The target is a UPF0033 domain-containing protein from Treponema, and the sequence used here may be a single domain of it. Its binding site spans two helices and a neighbouring loop, forming a nonpolar patch with a largely positive rim.

Target sequence: MEDYTVDARGLSCPEPVVRTKKAFDAHQNFTVLVDNETSKENVIRFCDKMKAKTAVSADGSDWKISVSK

Starting design, a 92-residue minibinder: SNFLRNALLKFDFKNPYDILVPFVDIMSRLIRNGASLDKVEAVAEVFLEVVLRKFPEDFDEFFGLMRDFFAARPPKYHEMFERIRKKWEGRR

Folding the sequences together gives this model.
């Protein structure tokens, strides 16, 4: 079973949200990697607006956001 | 421009994030290709007009995402966005 991952680390705001939105349109489950709190907050806000479930874990200064529709 | 504005108004966006995608794409292309600050500002304001018309309840959220976009760019874009903020203050 393949997992889809959006690696949005190093991207300028709001590109992580744009990448997440594109993944949301194409996948039922996916993971987003971000490297700053603003991107994390924006991705979570997008997912909440779209009624998706999220699980967030920190990995050093990065965040991993698991998304399921 | 009237062409961009009309095209965006005709498209069946479901939520403001559908508008965010072309915003980032078009603005990144304009900036990369050396468009003047006046052009960048004008195009950004077309997006704000469209969002205000189609998703007024989400306008403040979209405005914040636009601020974040320009804040990640050189300081001249910060000053340009401040002009936008002042012009759009109270227009909602």
């Amino acid at each position: 079973m393949e997992d889809y991952t959006v690696d949005a680390r190093g991207l300028s705001c709001p590109e992580p949200v744009v990448r997440t939105k594109k993944a949301f349109d194409a996948h039922q489950n996916f993971t987003v990697l971000v490297d700053n709190e603003t991107s994390k907050e924006n991705v979570i806000r997008f997912c909440d607006k779209m009624k998706a479930k999220t699980a967030v874990s920190a990995d050093g200064s990065d965040w991993k956001i698991s998304v399921s529709k | 421009s009237n062409f961009l504005r009309n095209a965006l108004l005709k498209f069946d966006f479901k939520n403001p994030y559908d508008i965010l995608v072309p915003f980032v794409d078009i603005m990144s292309r304009l900036i990369r290709n050396g468009a003047s600050l006046d052009k960048v500002e004008a195009v950004a304001e077309v997006f704000l007009e469209v969002v205000l018309r189609k998703f007024p309840e989400d306008f403040d959220e979209f405005f914040g995402l636009m601020r974040d976009f320009f804040a990640a760019r050189p300081p001249k874009y910060h000053e340009m966005f401040e002009r936008i903020r002042k012009k759009w203050e109270g227009r909602r």

At the start, the binder's second helix lies over target Pro14, Val17, Val18, Lys21 and Phe46, while its fourth helix meets target Cys13, Pro14, Arg45 and Lys49. All structures and effects on binding here are a prediction model's presumably reasonable guesses, not measurements. Each round mutates the template, meaning the best binder design so far.

## Round 1: Position 61

Mutating glutamate 61 to lysine underperforms the starting design in silico and is dropped. Either side chain reaches from the fourth helix to touch target Arg45. The likely trouble is charge, since lysine places a positive group beside an already positive part of the target.

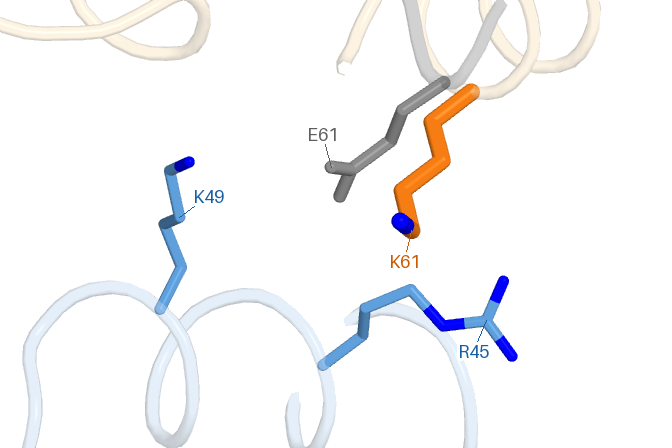
Glutamate 61 (gray) to lysine (orange), with target Arg45 and Lys49 in blue. These views use one predicted model apiece and draw its polar contacts as dashes; the text goes by what most predictions agree on, which may be fewer bonds.

## Round 2: Positions 3 and 23

Phenylalanine 3 to asparagine, together with phenylalanine 23 to tryptophan, scores above the template, and both mutations are kept. These positions, in the first and second helices, have no consistent contact with the target before or after. Binder Tyr17 picks up target Lys21, which may reflect an indirect adjustment, but neither mutation can be credited alone.

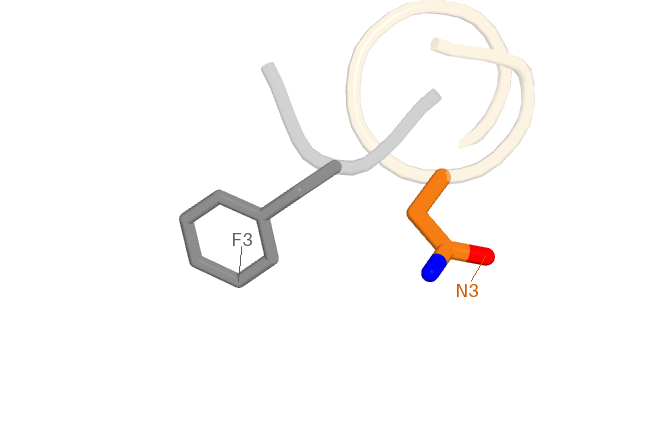
Phenylalanine 3 to asparagine, with no target residue near enough to show.

## Round 3: Position 20

Leucine 20 to phenylalanine scores far below the template and is discarded. The leucine, on the second helix, rests against target Val17 and Val18, whereas the ring meets Pro14 and Val18. Binder Val24 and Leu65 both lose target Pro14, suggesting that the larger side chain crowds its neighbours away.

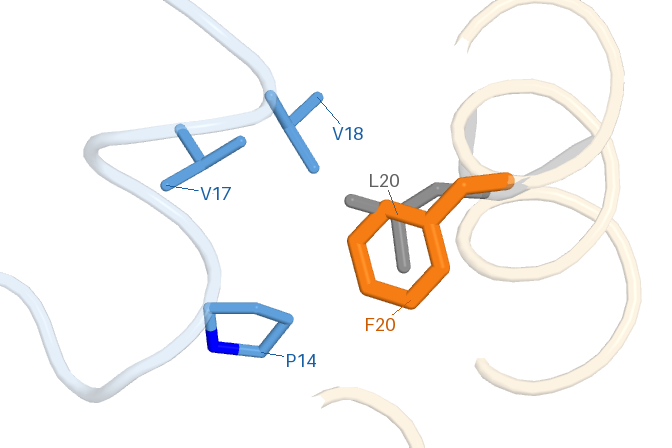
Leucine 20 to phenylalanine, beside target Pro14, Val17 and Val18.

## Round 4: Positions 18 and 21

With aspartate 18 to glycine and valine 21 to glutamate, the design is much less likely to bind, by the model, so neither stays. On the second helix, Asp18 forms a salt bridge with target Lys21, which glycine only grazes. Glu21 keeps the valine's contact with target Val18 and gains a salt bridge to Lys22, but leaves Lys21. Binder Val24 also loses target Val18. The cost could come from the lost pairing, a helix loosened by glycine, or a charge beside the nonpolar patch.

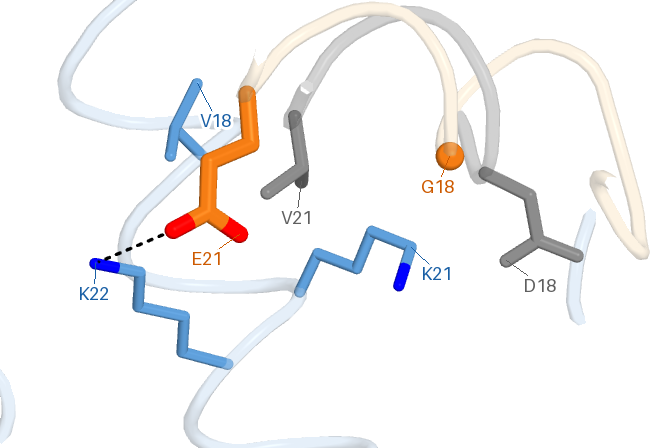
Valine 21 to glutamate and aspartate 18 to glycine, with target Val18, Lys21 and Lys22.

## Round 5: Position 28

Serine 28 to histidine outperforms the template in silico and is carried forward. Serine makes no lasting target contact, while the longer histidine reaches from the second helix to hydrogen-bond with target Glu15, a plausible source of the gain. Elsewhere, binder Asp25 forms a salt bridge with target Lys22, while binder Leu20 and Val24 lose target Val17 and Pro14, respectively.

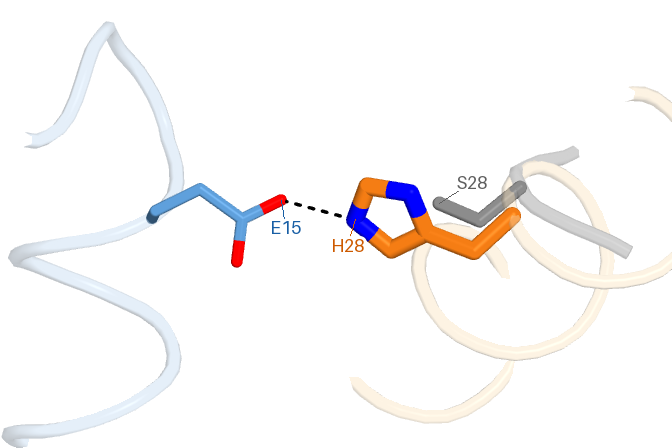
Serine 28 to histidine, next to target Glu15.

## Round 6: Position 69

Phenylalanine 69 to tyrosine scores about level with the template, which stays in place. Both rings sit against target Pro14 from the fourth helix, so the added hydroxyl seems to offer little. The salt bridge between binder Asp25 and target Lys22 disappears without evident cost.

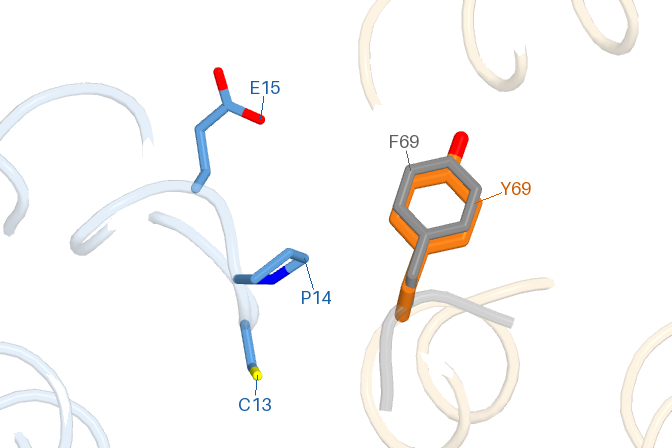
Phenylalanine 69 to tyrosine, with target Cys13, Pro14 and Glu15.

## Round 7: Position 65

By the model, leucine 65 to phenylalanine makes binding more likely, and it joins the template. From the fourth helix, leucine touches target Pro14, while phenylalanine covers Cys13, Pro14 and Val17. The broad ring probably fills this nonpolar surface better, even though binder Glu61 no longer rests against target Arg45.

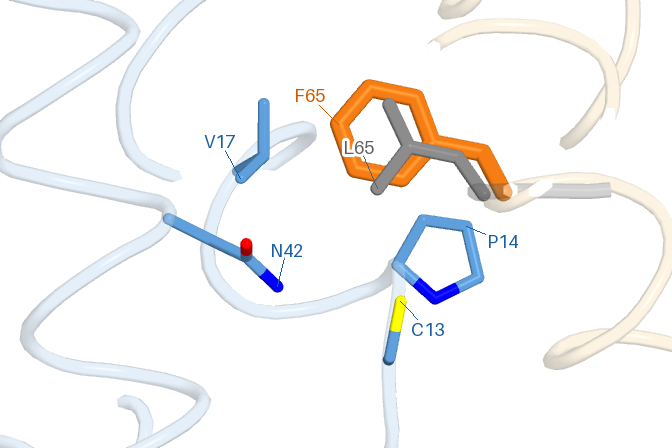
Leucine 65 to phenylalanine, among target Cys13, Pro14, Val17 and Asn42.

## Round 8: Position 69

Phenylalanine 69 to arginine scores below the template and is not kept. Arginine still touches target Pro14, but binder His28 loses its hydrogen bond to target Glu15, and binder Phe65 trades target Val17 for Asn42. Given that tyrosine is tolerated, the proline appears to favor an aromatic face over a flexible, charged chain.

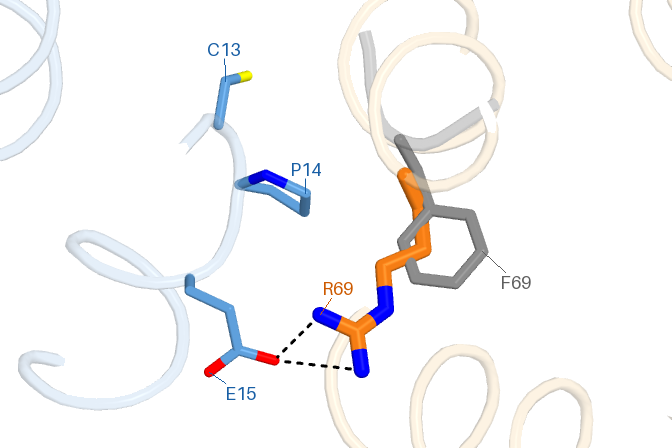
Phenylalanine 69 to arginine, near target Cys13, Pro14 and Glu15.

## Round 9: Position 17

Tyrosine 17 to valine underperforms heavily in silico, so the tyrosine remains. Its ring extends from the second helix across target Val17, Lys21, Phe46 and Lys49, and the shorter valine fails to reach Lys49. Binder Asn15 also loses target Met50, and binder Phe65 loses target Val17. A small branched side chain probably cannot cover the surface that the ring buries.

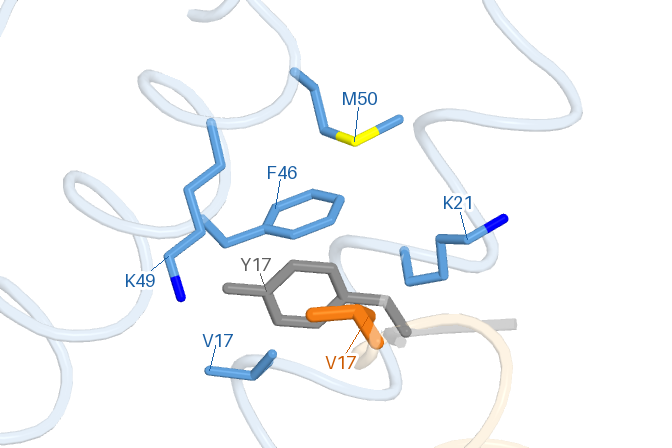
Binder tyrosine 17 to valine, with target Val17, Lys21, Phe46, Lys49 and Met50.

## Round 10: Positions 65 and 68

Combining phenylalanine 65 to leucine with aspartate 68 to isoleucine scores far below the template, and both are dropped. Leu65 retains target Pro14 but gives up Cys13 and Val17, undoing the earlier gain. Position 68, a turn along the fourth helix, touches target Cys13 either way, and this pairing leaves its share of the loss unclear.

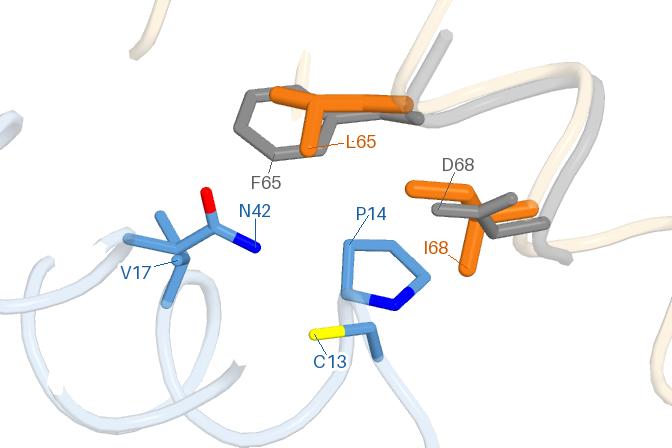
Phenylalanine 65 to leucine and aspartate 68 to isoleucine, with target Cys13, Pro14, Val17 and Asn42.

## Round 11: Position 68

Aspartate 68 to isoleucine, on its own, underperforms in silico and is set aside. The decline is smaller than for the pair, suggesting that both mutations contribute there. Contact with target Cys13 persists, so the contacts do not explain this result.

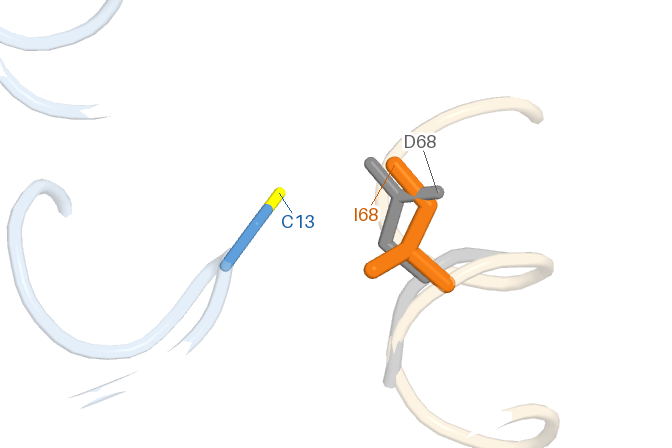
Aspartate 68 to isoleucine, beside target Cys13.

## Round 12: Position 20

Leucine 20 to aspartate leaves the design far less likely to bind, by the model, and is rejected. Leucine lies against target Val18, but the variant cannot be placed reliably on the target, so its contacts are unknown. Burying a charge against a nonpolar surface is a plausible cause.

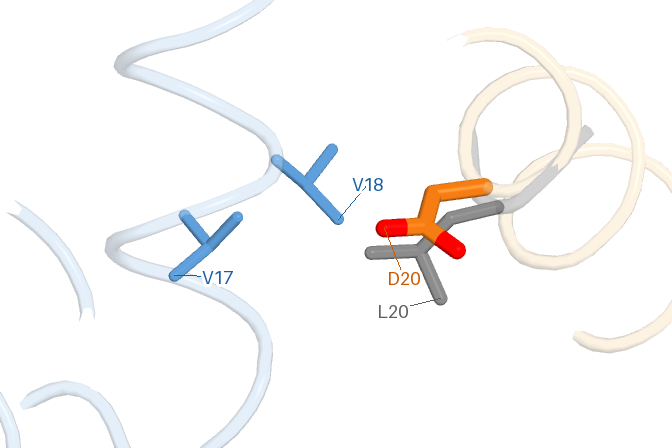
Leucine 20 to aspartate, overlaid on the template's pose, with target Val17 and Val18.

## Round 13: Position 68

Aspartate 68 to methionine roughly ties with the template in silico, so aspartate stays. Both touch target Cys13, and the negative charge appears dispensable. Isoleucine's poorer showing may therefore reflect its branching near the backbone, which can fit awkwardly in a helix.

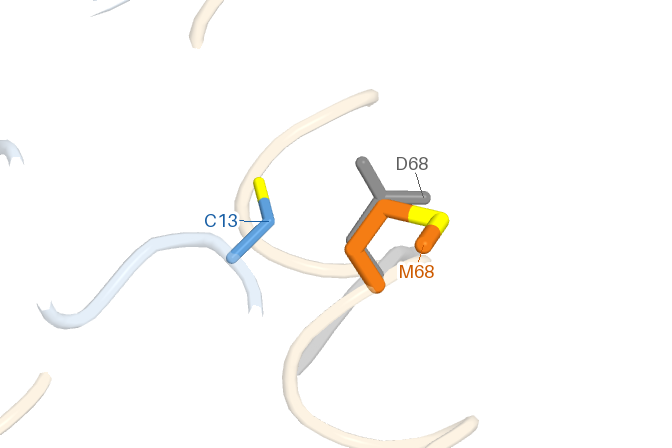
Aspartate 68 to methionine, next to target Cys13.

## Round 14: Position 65

Phenylalanine 65 to arginine scores far below the template and goes no further. Arginine keeps target Pro14, loses Cys13 and Val17, and brings its positive charge close to target Arg45. Poorer nonpolar coverage and repulsion probably act together.

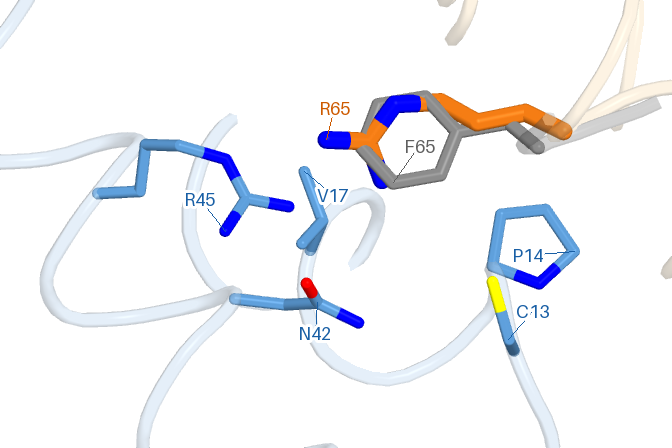
Phenylalanine 65 to arginine, with target Cys13, Pro14, Val17, Asn42 and Arg45.

## Round 15: Position 15

Changing asparagine 15 to leucine makes binding less likely, by the model, and the template stands. Both side chains touch target Met50, while binder Phe65 loses target Val17 and binder Asp18 moves away from the like-charged target Asp25. These shifts offer no clear explanation. Asparagine may simply suit this loop, just ahead of the second helix, better.

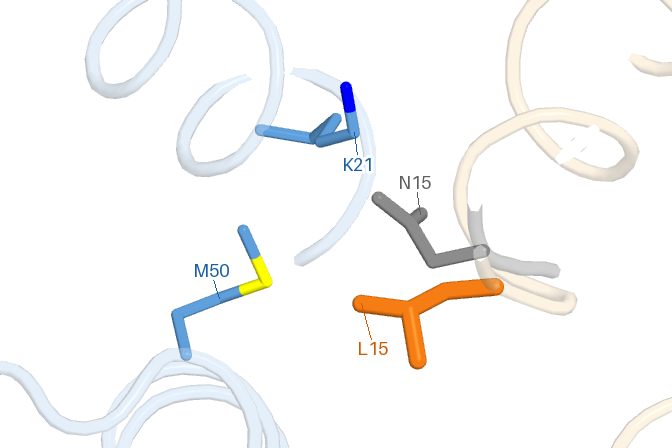
Asparagine 15 to leucine, near target Lys21 and Met50.

## Round 16: Position 61

Glutamate 61 to aspartate scores on a par with the template and is not adopted. Glutamate now forms salt bridges with target Arg45 and Lys49, and the shorter aspartate keeps the link to Arg45. Binder Pro16 gains target Lys49, and binder Phe65 gains target Asn42. Alongside the earlier lysine result, this suggests that charge matters more here than length.

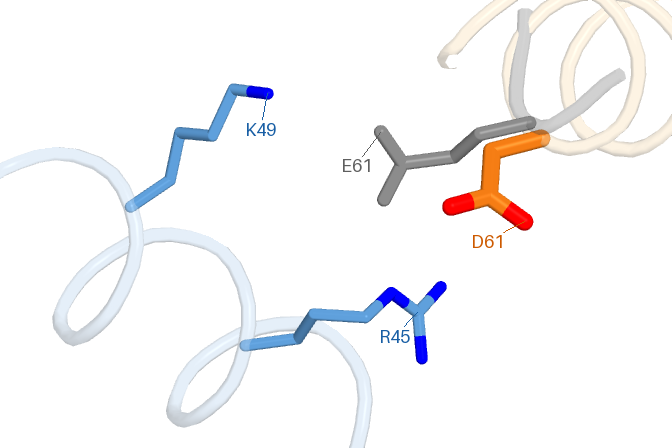
Glutamate 61 to aspartate, with target Arg45 and Lys49.

## Round 17: Positions 10 and 63

Lysine 10 to glycine plus phenylalanine 63 to methionine makes little difference in silico, and neither is retained. These positions, in the first and fourth helices, have no stable target contact in either form. Binder Phe65 loses target Val17, so that loss alone need not signal a poorer design.

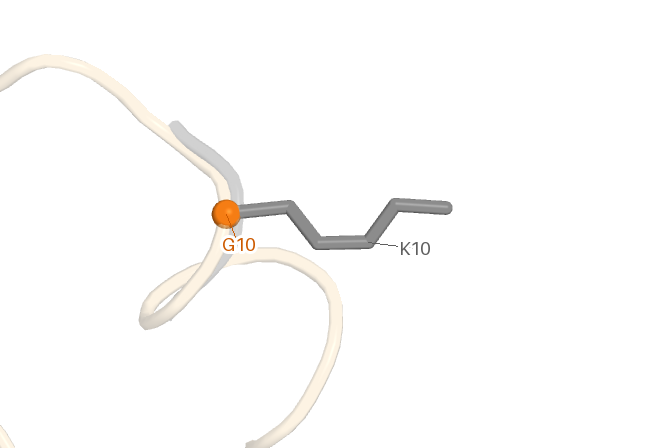
Lysine 10 to glycine, with no target residue close enough to appear.

## Round 18: Positions 20 and 28

Leucine 20 to tyrosine with histidine 28 to leucine underperforms by a wide margin in silico, and both are discarded. Tyr20 loses the leucine's contact with target Val18 and finds no steady replacement. Leu28 only brushes target Glu15, and its side chain cannot hydrogen-bond. Binder Phe65 also loses target Val17. Earlier rounds make both mutations suspect, but their effects cannot be separated here.

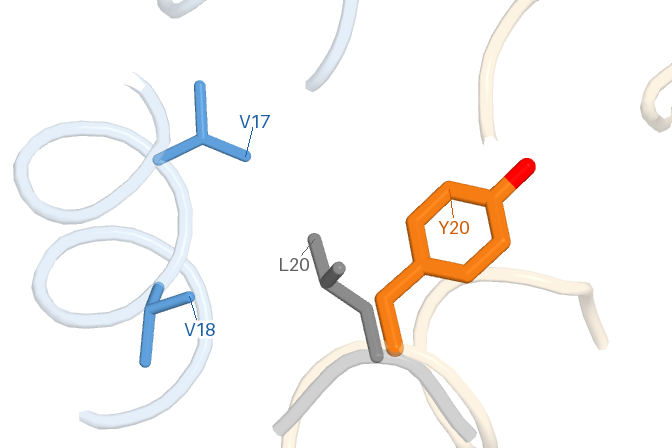
Leucine 20 to tyrosine, with target Val17 and Val18.

## Round 19: Position 25

Binder aspartate 25 to tyrosine is about as likely to bind as the template, by the model, and is not taken up. The salt bridge from the second helix to target Lys22 is lost, the tyrosine finds no regular partner, and binder Val21 also loses that lysine. As in round 6, pairing with target Lys22 seems to add little.

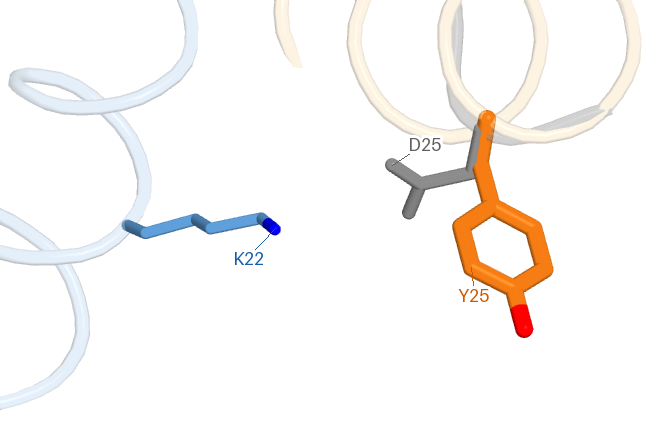
Binder aspartate 25 to tyrosine, with target Lys22.

## What the target wants

The best design is the template from round 7, which scores far above the start in silico and has a confidently predicted interface. It carries phenylalanine 3 to asparagine, phenylalanine 23 to tryptophan, serine 28 to histidine and leucine 65 to phenylalanine.

Final sequence: SNNLRNALLKFDFKNPYDILVPWVDIMHRLIRNGASLDKVEAVAEVFLEVVLRKFPEDFDEFFGFMRDFFAARPPKYHEMFERIRKKWEGRR

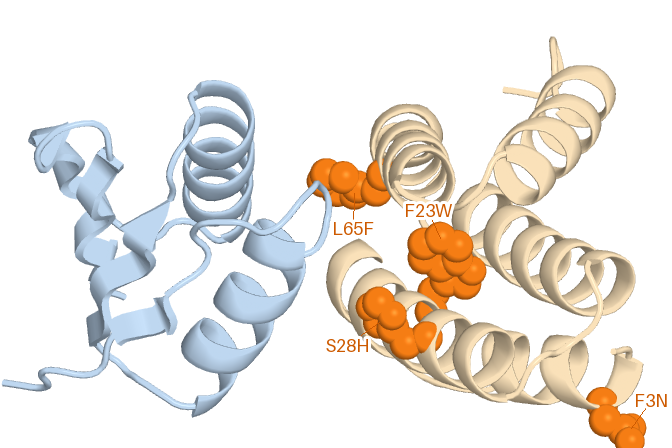
The whole final complex, with the target pale blue, the binder pale orange and the side chains that differ from the start as orange spheres.

The predictions favor a closely fitted nonpolar centre carried by binder positions 17, 20 and 65. Tyrosine at 17 spans the surface around target Val17 and Phe46, and phenylalanine at 65 covers target Cys13 and Pro14. Position 20, against target Val18, does best with leucine among the residues tried. At 69, either phenylalanine or tyrosine suits target Pro14.

Around that centre, the model prefers histidine at binder position 28 to reach target Glu15, an acidic residue at 61 facing target Arg45, and asparagine over leucine at 15. Binder Asp18 and Val21 are worth keeping, although they are tested only together, as are Asn3 and Trp23. There is more freedom at binder position 25, which accepts tyrosine, and at 68, which accepts methionine.

In the binder, the predictions argue against smaller side chains at 17 or 65, a ring or a negative charge at 20, isoleucine at 68, and positive charges at 61, 65 or 69.